The target is the NIF system FeS cluster assembly NifU N-terminal domain-containing protein from Verrucomicrobiota.

Target sequence: MTENSLHREIIELHAQNPHCKQKLEDFSRQGFFQSEKTGNQCDLQLLVVSGVITQVGYHLQGSALATAAASLLAIEIQGMNTADANRLAQHIVLYLMDSTDDSLPGDLCVYESIRRFPERFDCALLPWRTLLIALEE

Starting nanobody, numbered sequentially along the chain: EVQLVESGGGLVQPGGSLRLSCVGSGRIDRRTVMGWYRQAPGQEPEFLARIETSGNAYYADSVKGRFTISRDLAKSTVYLQMDYLKPEDTAVYYCNALNILRNEDAWGQGTQVTVSS

Predicted structure:
Amino acid sequence: MTENSLHREIIELHAQNPHCKQKLEDFSRQGFFQSEKTGNQCDLQLLVVSGVITQVGYHLQGSALATAAASLLAIEIQGMNTADANRLAQHIVLYLMDSTDDSLPGDLCVYESIRRFPERFDCALLPWRTLLIALEE
Amino acid sequence: EVQLVESGGGLVQPGGSLRLSCVGSGRIDRRTVMGWYRQAPGQEPEFLARIETSGNAYYADSVKGRFTISRDLAKSTVYLQMDYLKPEDTAVYYCNALNILRNEDAWGQGTQVTVSS
């Protein structure tokens, strides 16, 4: 199995079976982001307890890729403190904008393939930019 | 749209210091990552330093300990303090700004630094 084929399978799995695609009844942080380029939107809710993200919920209007990105985001940031989650979101933006070559954790390695297709960046970054908004003080 | 102007380059002897400034216009705020790159003739551009939105600084290994990046958001300015300069630091130095909510970045036109005895 090629690396591009593996990345496609990961994206497809998350698009079809997104993790934490839900509305939280109780949350402490919320963000909203709408892309100026496409009009696509994301709402993100976080329950933060003692500086640690314990629950994630989101709703978005976007592509299958945006849904997969939100699912991947939810998996990676659960259990993470807010400072580390903010750093990860910035890192993904910098990675796609070719400002760093540092590797990404876990299944976020799919961004290595996404990096080759600038037309996909808007969808791939939609939930991460929403997270950056949600984590602003 | 952000426009960037670098200044502070020039000729300096080995072991000397220079301070580069980059003044920006437009949307430079706390969501903007700013950094410095350089390019010597016949070489690929090299990342030197950046300040992330948190205010934390990151440096390439080649300049760590010698170069210091800082910013003044009120003046829309990023600085690069360069100490213990070596002839291999000779290059055109470029400032870069990226708003993390946008898919484009801005570059200055560059400032020449020449380290020569």

All structures and changes in binding described here are predictions, not measurements.

## Mutant 1: position 50

With threonine in place of Arg50 in the binder's CDR2, predicted binding comes out weaker than for the starting design. Arginine lies against target Leu94, whereas threonine makes no lasting contact, probably because it is too short. The starting sequence remains the working design.

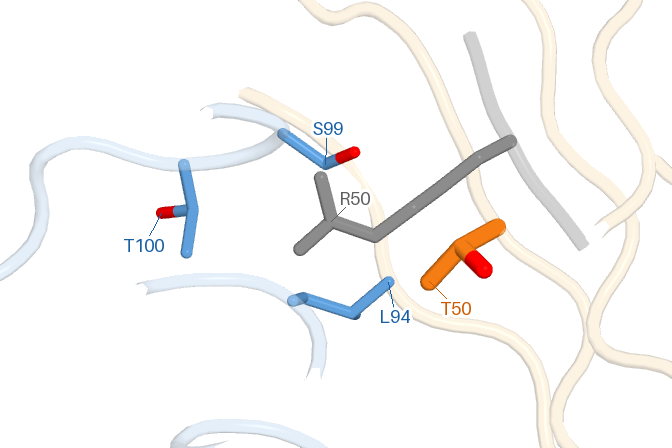
Threonine (orange) in place of Arg50 (gray), with target Leu94, Ser99 and Thr100 (blue). The close-ups each come from a single predicted structure, whose polar contacts are dashed; only those that persist from model to model count as bonds in the text.

## Mutant 2: positions 52, 100 and 105

In silico, leucine in place of Glu52, leucine in place of Ile100 and lysine in place of Asp105 should together raise affinity greatly. Leu52 rests on target Gln90, which glutamate only grazed. In CDR3, Leu100 keeps the backbone hydrogen bond to target Arg129 and the contact with Leu132, and also reaches Gln90 and Val93. Lys105, where aspartate had no stable partner, forms a salt bridge with target Asp98 and a hydrogen bond to the Met97 backbone.

Elsewhere, binder Tyr37 and Arg50 engage target Asp98, and binder Tyr58 hydrogen-bonds to target His91. Fuller packing and better charge pairing plausibly both help, although no mutation can be credited alone. All three are carried forward in the working design.

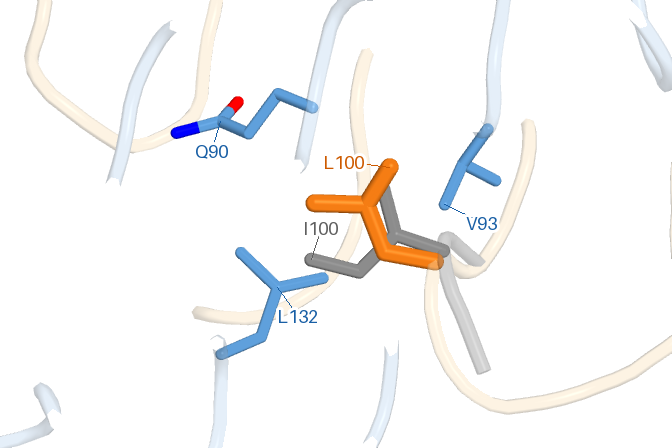
Leucine in place of Ile100, with target Gln90, Val93 and Leu132.

## Mutant 3: position 50

When lysine is tried in place of Arg50, modelled binding drops. Lysine retains both the packing against target Leu94 and the salt bridge to Asp98, so its own contacts do not explain the result. Farther away, binder Arg102 loses its salt bridge to target Glu36. Arg50 stays.

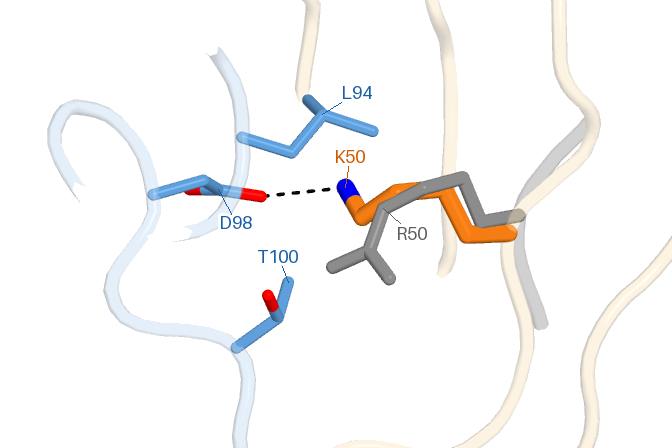
Lysine in place of Arg50, with target Leu94, Asp98 and Thr100.

## Mutant 4: positions 53, 98 and 100

A change spanning CDR2 and CDR3, with tryptophan in place of Thr53, methionine in place of Leu98 and glutamine in place of Leu100, sharply weakens predicted binding. In the working design, Thr53 hydrogen-bonds to target Gln90, while the leucines cover target Val93, Leu94, Met97 and Leu132. The mutant cannot be placed reliably on the target, so its contacts are unknown. Crowding at 53 or polarity at 100 may contribute. None of the mutations is kept.

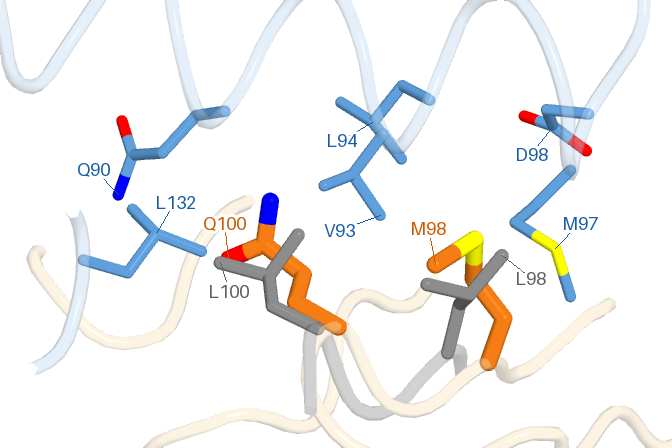
Glutamine in place of Leu100 and methionine in place of Leu98, with target Gln90, Val93, Leu94, Met97 and Leu132.

## Mutant 5: position 101

Valine in place of Leu101, compared with the working design, is predicted to roughly preserve affinity. This CDR3 leucine lies against target Arg129, Leu132 and Ile133. Valine reaches only Leu132, and binder Asn103 loses its packing with target Met97. A smaller branched hydrophobic residue apparently suffices but offers no advantage, so Leu101 stays.

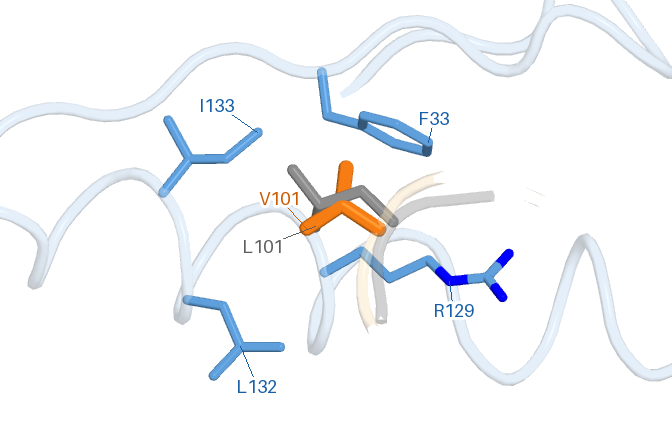
Valine in place of Leu101, with target Phe33, Arg129, Leu132 and Ile133.

## Mutant 6: position 103

With aspartate in place of Asn103 in CDR3, computed binding comes out about equal to that of the working design. Packing against target Met97 persists, the hydrogen bond to target Arg129 becomes a salt bridge, and binder Leu98 gains contact with target Asp98. The cost of stripping water from a charged group may offset the new pairing. Asn103 is retained.

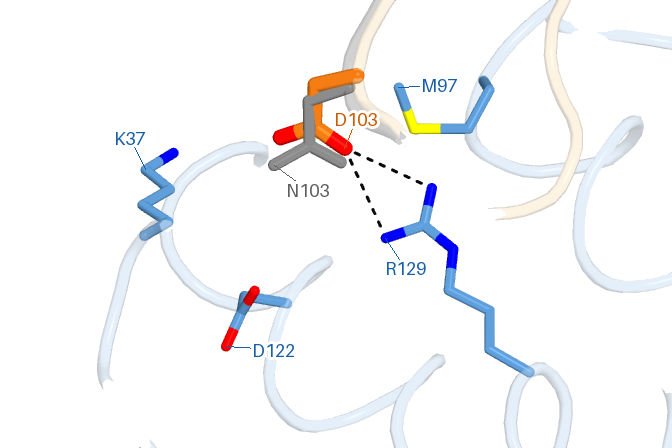
Aspartate in place of Asn103, with target Lys37, Met97, Asp122 and Arg129.

## Mutant 7: position 101

In silico, alanine in place of Leu101 should lower affinity substantially. Packing against target Arg129, Leu132 and Ile133 gives way to glancing contact with Phe33 and Arg129. Binder Leu98 picks up target Asp98, but binder Arg102 parts from Glu36. Since valine is tolerated, the position seems to need more nonpolar bulk than a methyl group provides. The working design is unchanged.

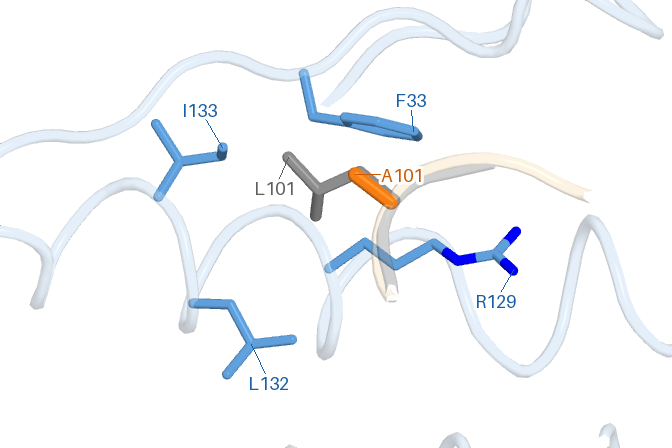
Alanine in place of Leu101, with target Phe33, Arg129, Leu132 and Ile133.

## Mutant 8: positions 30, 53 and 101

When lysine in place of Arg30, aspartate in place of Thr53 and tyrosine in place of Leu101 are tried together, modelled binding drops steeply. In CDR1, Lys30 fails to keep arginine's salt bridge to target Glu136. Asp53 only brushes target Gln90, losing threonine's hydrogen bonds, and binder Arg102 again releases Glu36. Tyr101 keeps leucine's contacts while adding target Phe33 and a hydrogen bond to Glu136. The losses appear to outweigh these gains, and the mutant is set aside.

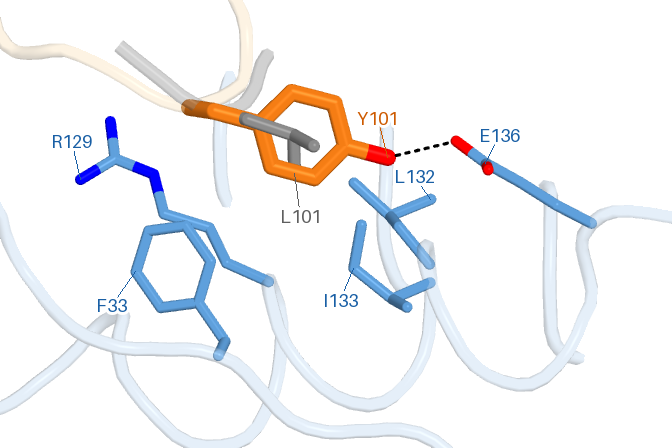
Tyrosine in place of Leu101, with target Phe33, Arg129, Leu132, Ile133 and Glu136.

## Mutant 9: positions 100, 103 and 105

Within CDR3, valine in place of Leu100, glycine in place of Asn103 and serine in place of Lys105 greatly weaken predicted binding. Val100 still meets target Val93 and Leu132 but misses Gln90. Gly103 scarcely reaches target Met97 and Arg129, and Ser105 loses lysine's links to Met97 and Asp98. Binder Tyr58 and Arg102 lose their contacts with target His91 and Glu36, although Leu101 gains a backbone hydrogen bond to target Arg129. Shortening these side chains together probably removes too much interface, and none is kept.

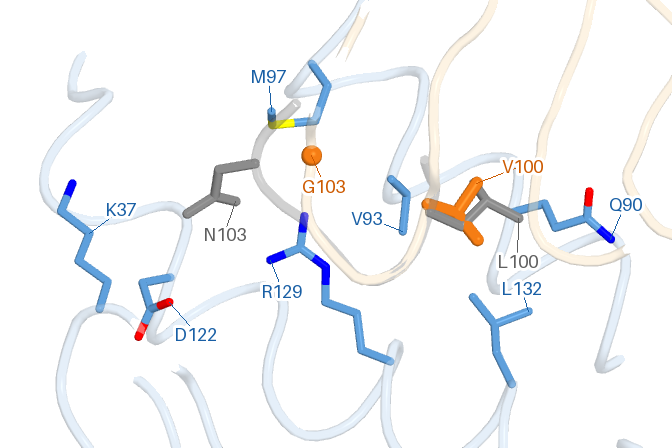
Valine in place of Leu100 and glycine in place of Asn103, with target Gln90, Val93, Met97, Arg129 and Leu132.

## Mutant 10: position 53

Isoleucine in place of Thr53, compared with the working design, is predicted to reduce affinity. It preserves the packing and backbone hydrogen bond with target Gln90 but has no hydroxyl for the side-chain hydrogen bond. Binder Leu100 gains target Leu94, while binder Tyr58 and Arg102 let go of His91 and Glu36. Threonine's small size and hydroxyl seem well matched to the glutamine amide, and it stays.

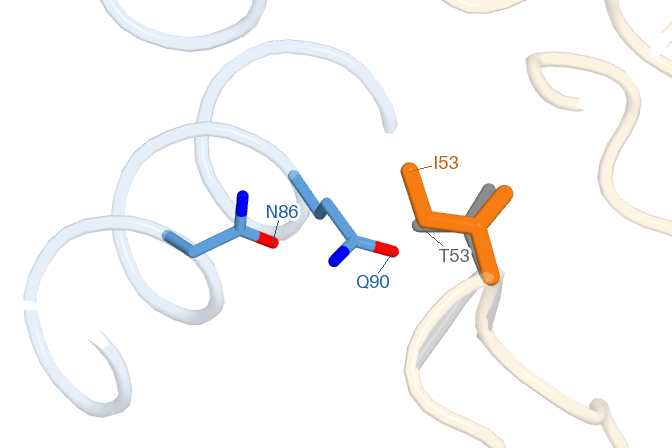
Isoleucine in place of Thr53, with target Asn86 and Gln90.

## Mutant 11: positions 33, 98 and 100

With isoleucine in place of Val33, tyrosine in place of Leu98 and phenylalanine in place of Leu100, predicted binding comes out far weaker than for the working design. The original residues, from CDR1 and CDR3, sit on the target helix bearing Val93, Leu94 and Met97. No dependable arrangement of the mutant complex emerges, so overpacking by the larger side chains is only a possible explanation. All three mutations are dropped.

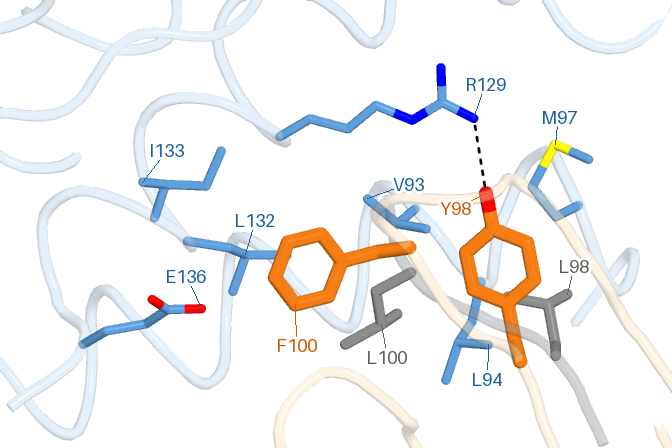
Phenylalanine in place of Leu100 and tyrosine in place of Leu98, with target Val93, Leu94, Met97, Arg129 and Leu132.

## Mutant 12: position 58

In silico, glutamate in place of Tyr58 in CDR2 should raise affinity. Like tyrosine, glutamate lies against target His91 and hydrogen-bonds to it. The contacts change elsewhere: binder Arg50 moves its salt bridge from target Asp98 to Asp102, and binder Leu98 settles against target Asp98. A carboxylate may partner the histidine better, or the gain may come from this rearrangement. Glu58 joins the working design.

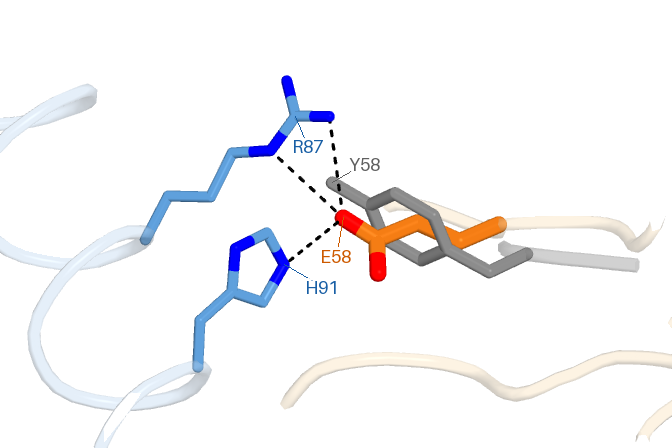
Glutamate in place of Tyr58, with target Arg87 and His91.

## Mutant 13: positions 31, 50 and 58

When serine in place of Arg31, alanine in place of Arg50 and aspartate in place of Glu58 are tried together, modelled binding drops far below that of the new working design. Ser31 loses the salt bridge to target Glu136, and Ala50 reaches neither target Leu94 nor Asp102. Asp58 holds target His91 but sits near the negative charge of Asp102, now without arginine to compensate. Binder Tyr37 shifts to the backbone of target Asp98, and binder Phe47 meets target Thr100. Poorer charge matching is a likely cause, and the mutant is not kept.

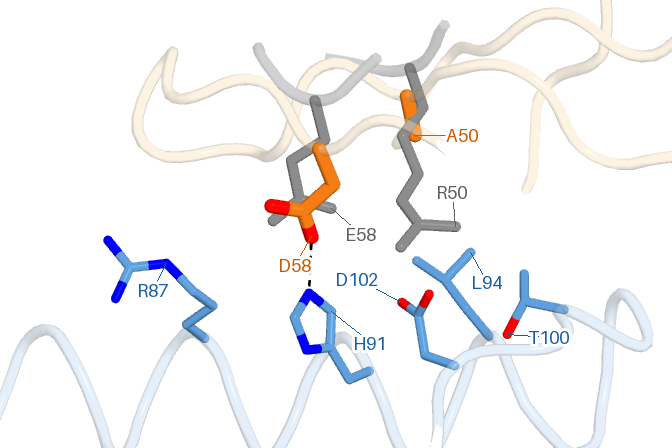
Aspartate in place of Glu58 and alanine in place of Arg50, with target His91, Leu94, Thr100 and Asp102.

## Mutant 14: position 96

At the base of CDR3, alanine in place of Asn96 weakens predicted binding. The hydrogen bond to target Asp98 disappears, and binder Leu98 and Asn103 lose their packing against target Asp98 and Met97, respectively. Asparagine may therefore help position the loop as well as touch the target, and it is retained.

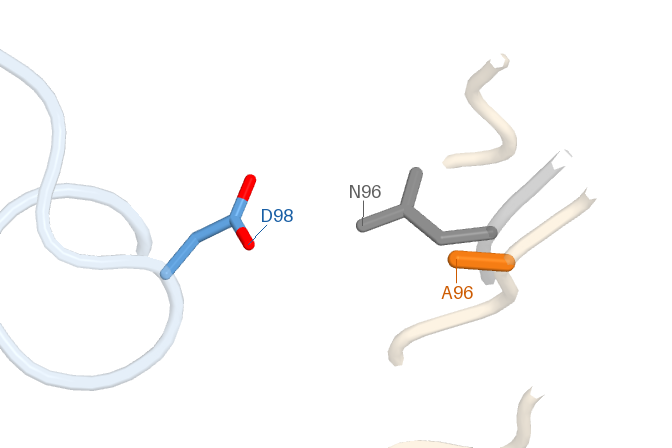
Alanine in place of Asn96, with target Asp98.

## Mutant 15: position 58

Phenylalanine in place of Glu58, compared with the working design, is predicted to reduce affinity. The ring rests on target His91 without a hydrogen bond, and binder Arg50 returns from target Asp102 to Asp98. Because tyrosine also fares worse than glutamate even when it makes that hydrogen bond, the charge or its effect on Arg50 probably matters. Glu58 stays.

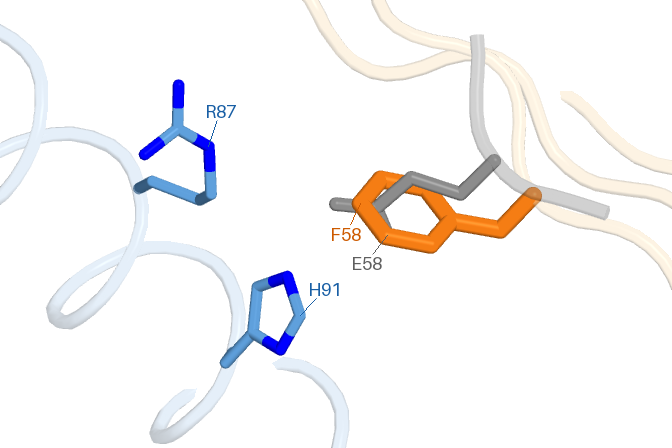
Phenylalanine in place of Glu58, with target Arg87 and His91.

## Mutant 16: positions 54, 58 and 101

With glutamine in place of Ser54, tyrosine in place of Glu58 and tyrosine in place of Leu101, computed binding comes out weaker than for the working design. Gln54 reaches target Asn86, whereas serine only skimmed Gln90. Tyr101 adds target Phe33 and hydrogen bonds to Glu136 and the Ile133 backbone. However, Tyr58 touches target His91 without a hydrogen bond, binder Arg50 reverts to target Asp98, and binder Leu98 and Asn103 lose some packing. Undoing the favorable mutation at 58 may explain part of the decline. The working design is unchanged.

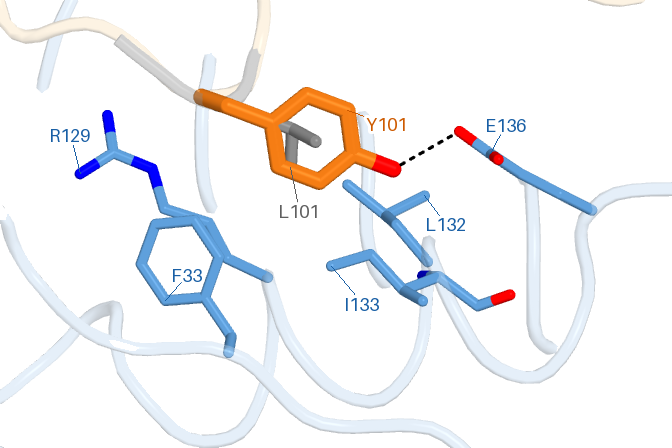
Tyrosine in place of Leu101, with target Phe33, Arg129, Leu132, Ile133 and Glu136.

## Mutant 17: position 52

In silico, phenylalanine in place of Leu52 should lower affinity considerably. Where leucine contacts target Gln90, the ring also spreads over His91 and Leu94. Meanwhile, binder Glu58 loses its hydrogen bond to target His91, and binder Arg50 its salt bridge to target Asp102. The added bulk appears to displace these neighboring polar interactions, and Leu52 is kept.

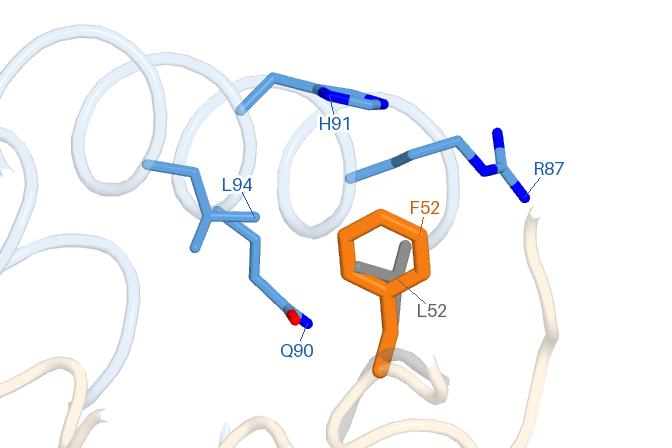
Phenylalanine in place of Leu52, with target Arg87, Gln90, His91 and Leu94.

## Final design and target preferences

The best design is mutant 12, which differs from the start by Leu52, Glu58, Leu100 and Lys105. It is predicted to bind far more strongly than the starting nanobody, with a confidently modelled interface.

Final sequence: EVQLVESGGGLVQPGGSLRLSCVGSGRIDRRTVMGWYRQAPGQEPEFLARILTSGNAEYADSVKGRFTISRDLAKSTVYLQMDYLKPEDTAVYYCNALNLLRNEKAWGQGTQVTVSS

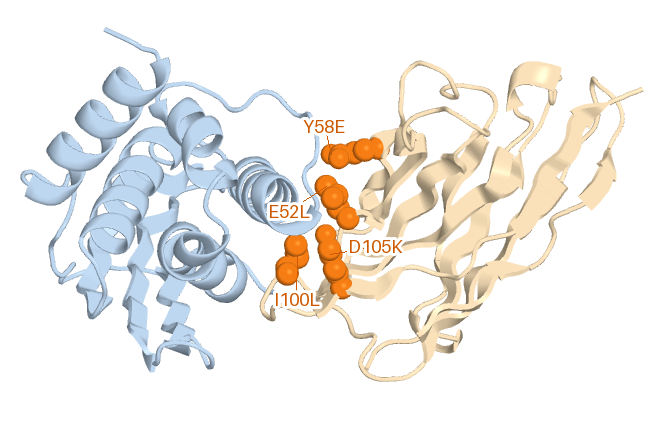
The final complex, with the target in pale blue, the binder in pale orange and side chains that differ from the start as orange spheres.

The predictions favor medium-sized aliphatic side chains against the target's helices. Binder Val33, Leu52, Leu98 and Leu100 cover target Gln90, Val93, Leu94 and Met97, while binder Leu101 lies over Arg129, Leu132 and Ile133. Valine serves about as well at 101, but alanine does not.

Around this patch, they favor specific polar partners. Single mutations support threonine at 53 for target Gln90, glutamate at 58 for His91, asparagine at 96 for Asp98, and arginine at 50 for Leu94 and Asp102. Either asparagine or aspartate at 103 suits target Arg129. Binder Arg30 and Arg31 pair with target Glu136, and Lys105 bonds to the Met97 backbone, although these positions are varied only in combinations. Binder Tyr37, which bonds to target Asp98, is untested.

The predictions disfavor replacing Arg50, even with lysine, removing the polar groups at 53 or 96, and placing aromatic rings at 52 or 58. Enlarging positions 33, 98 and 100 together is also unfavorable. As phenylalanine at 52 suggests, extra packing is a poor trade when it disrupts the surrounding hydrogen bonds and salt bridges.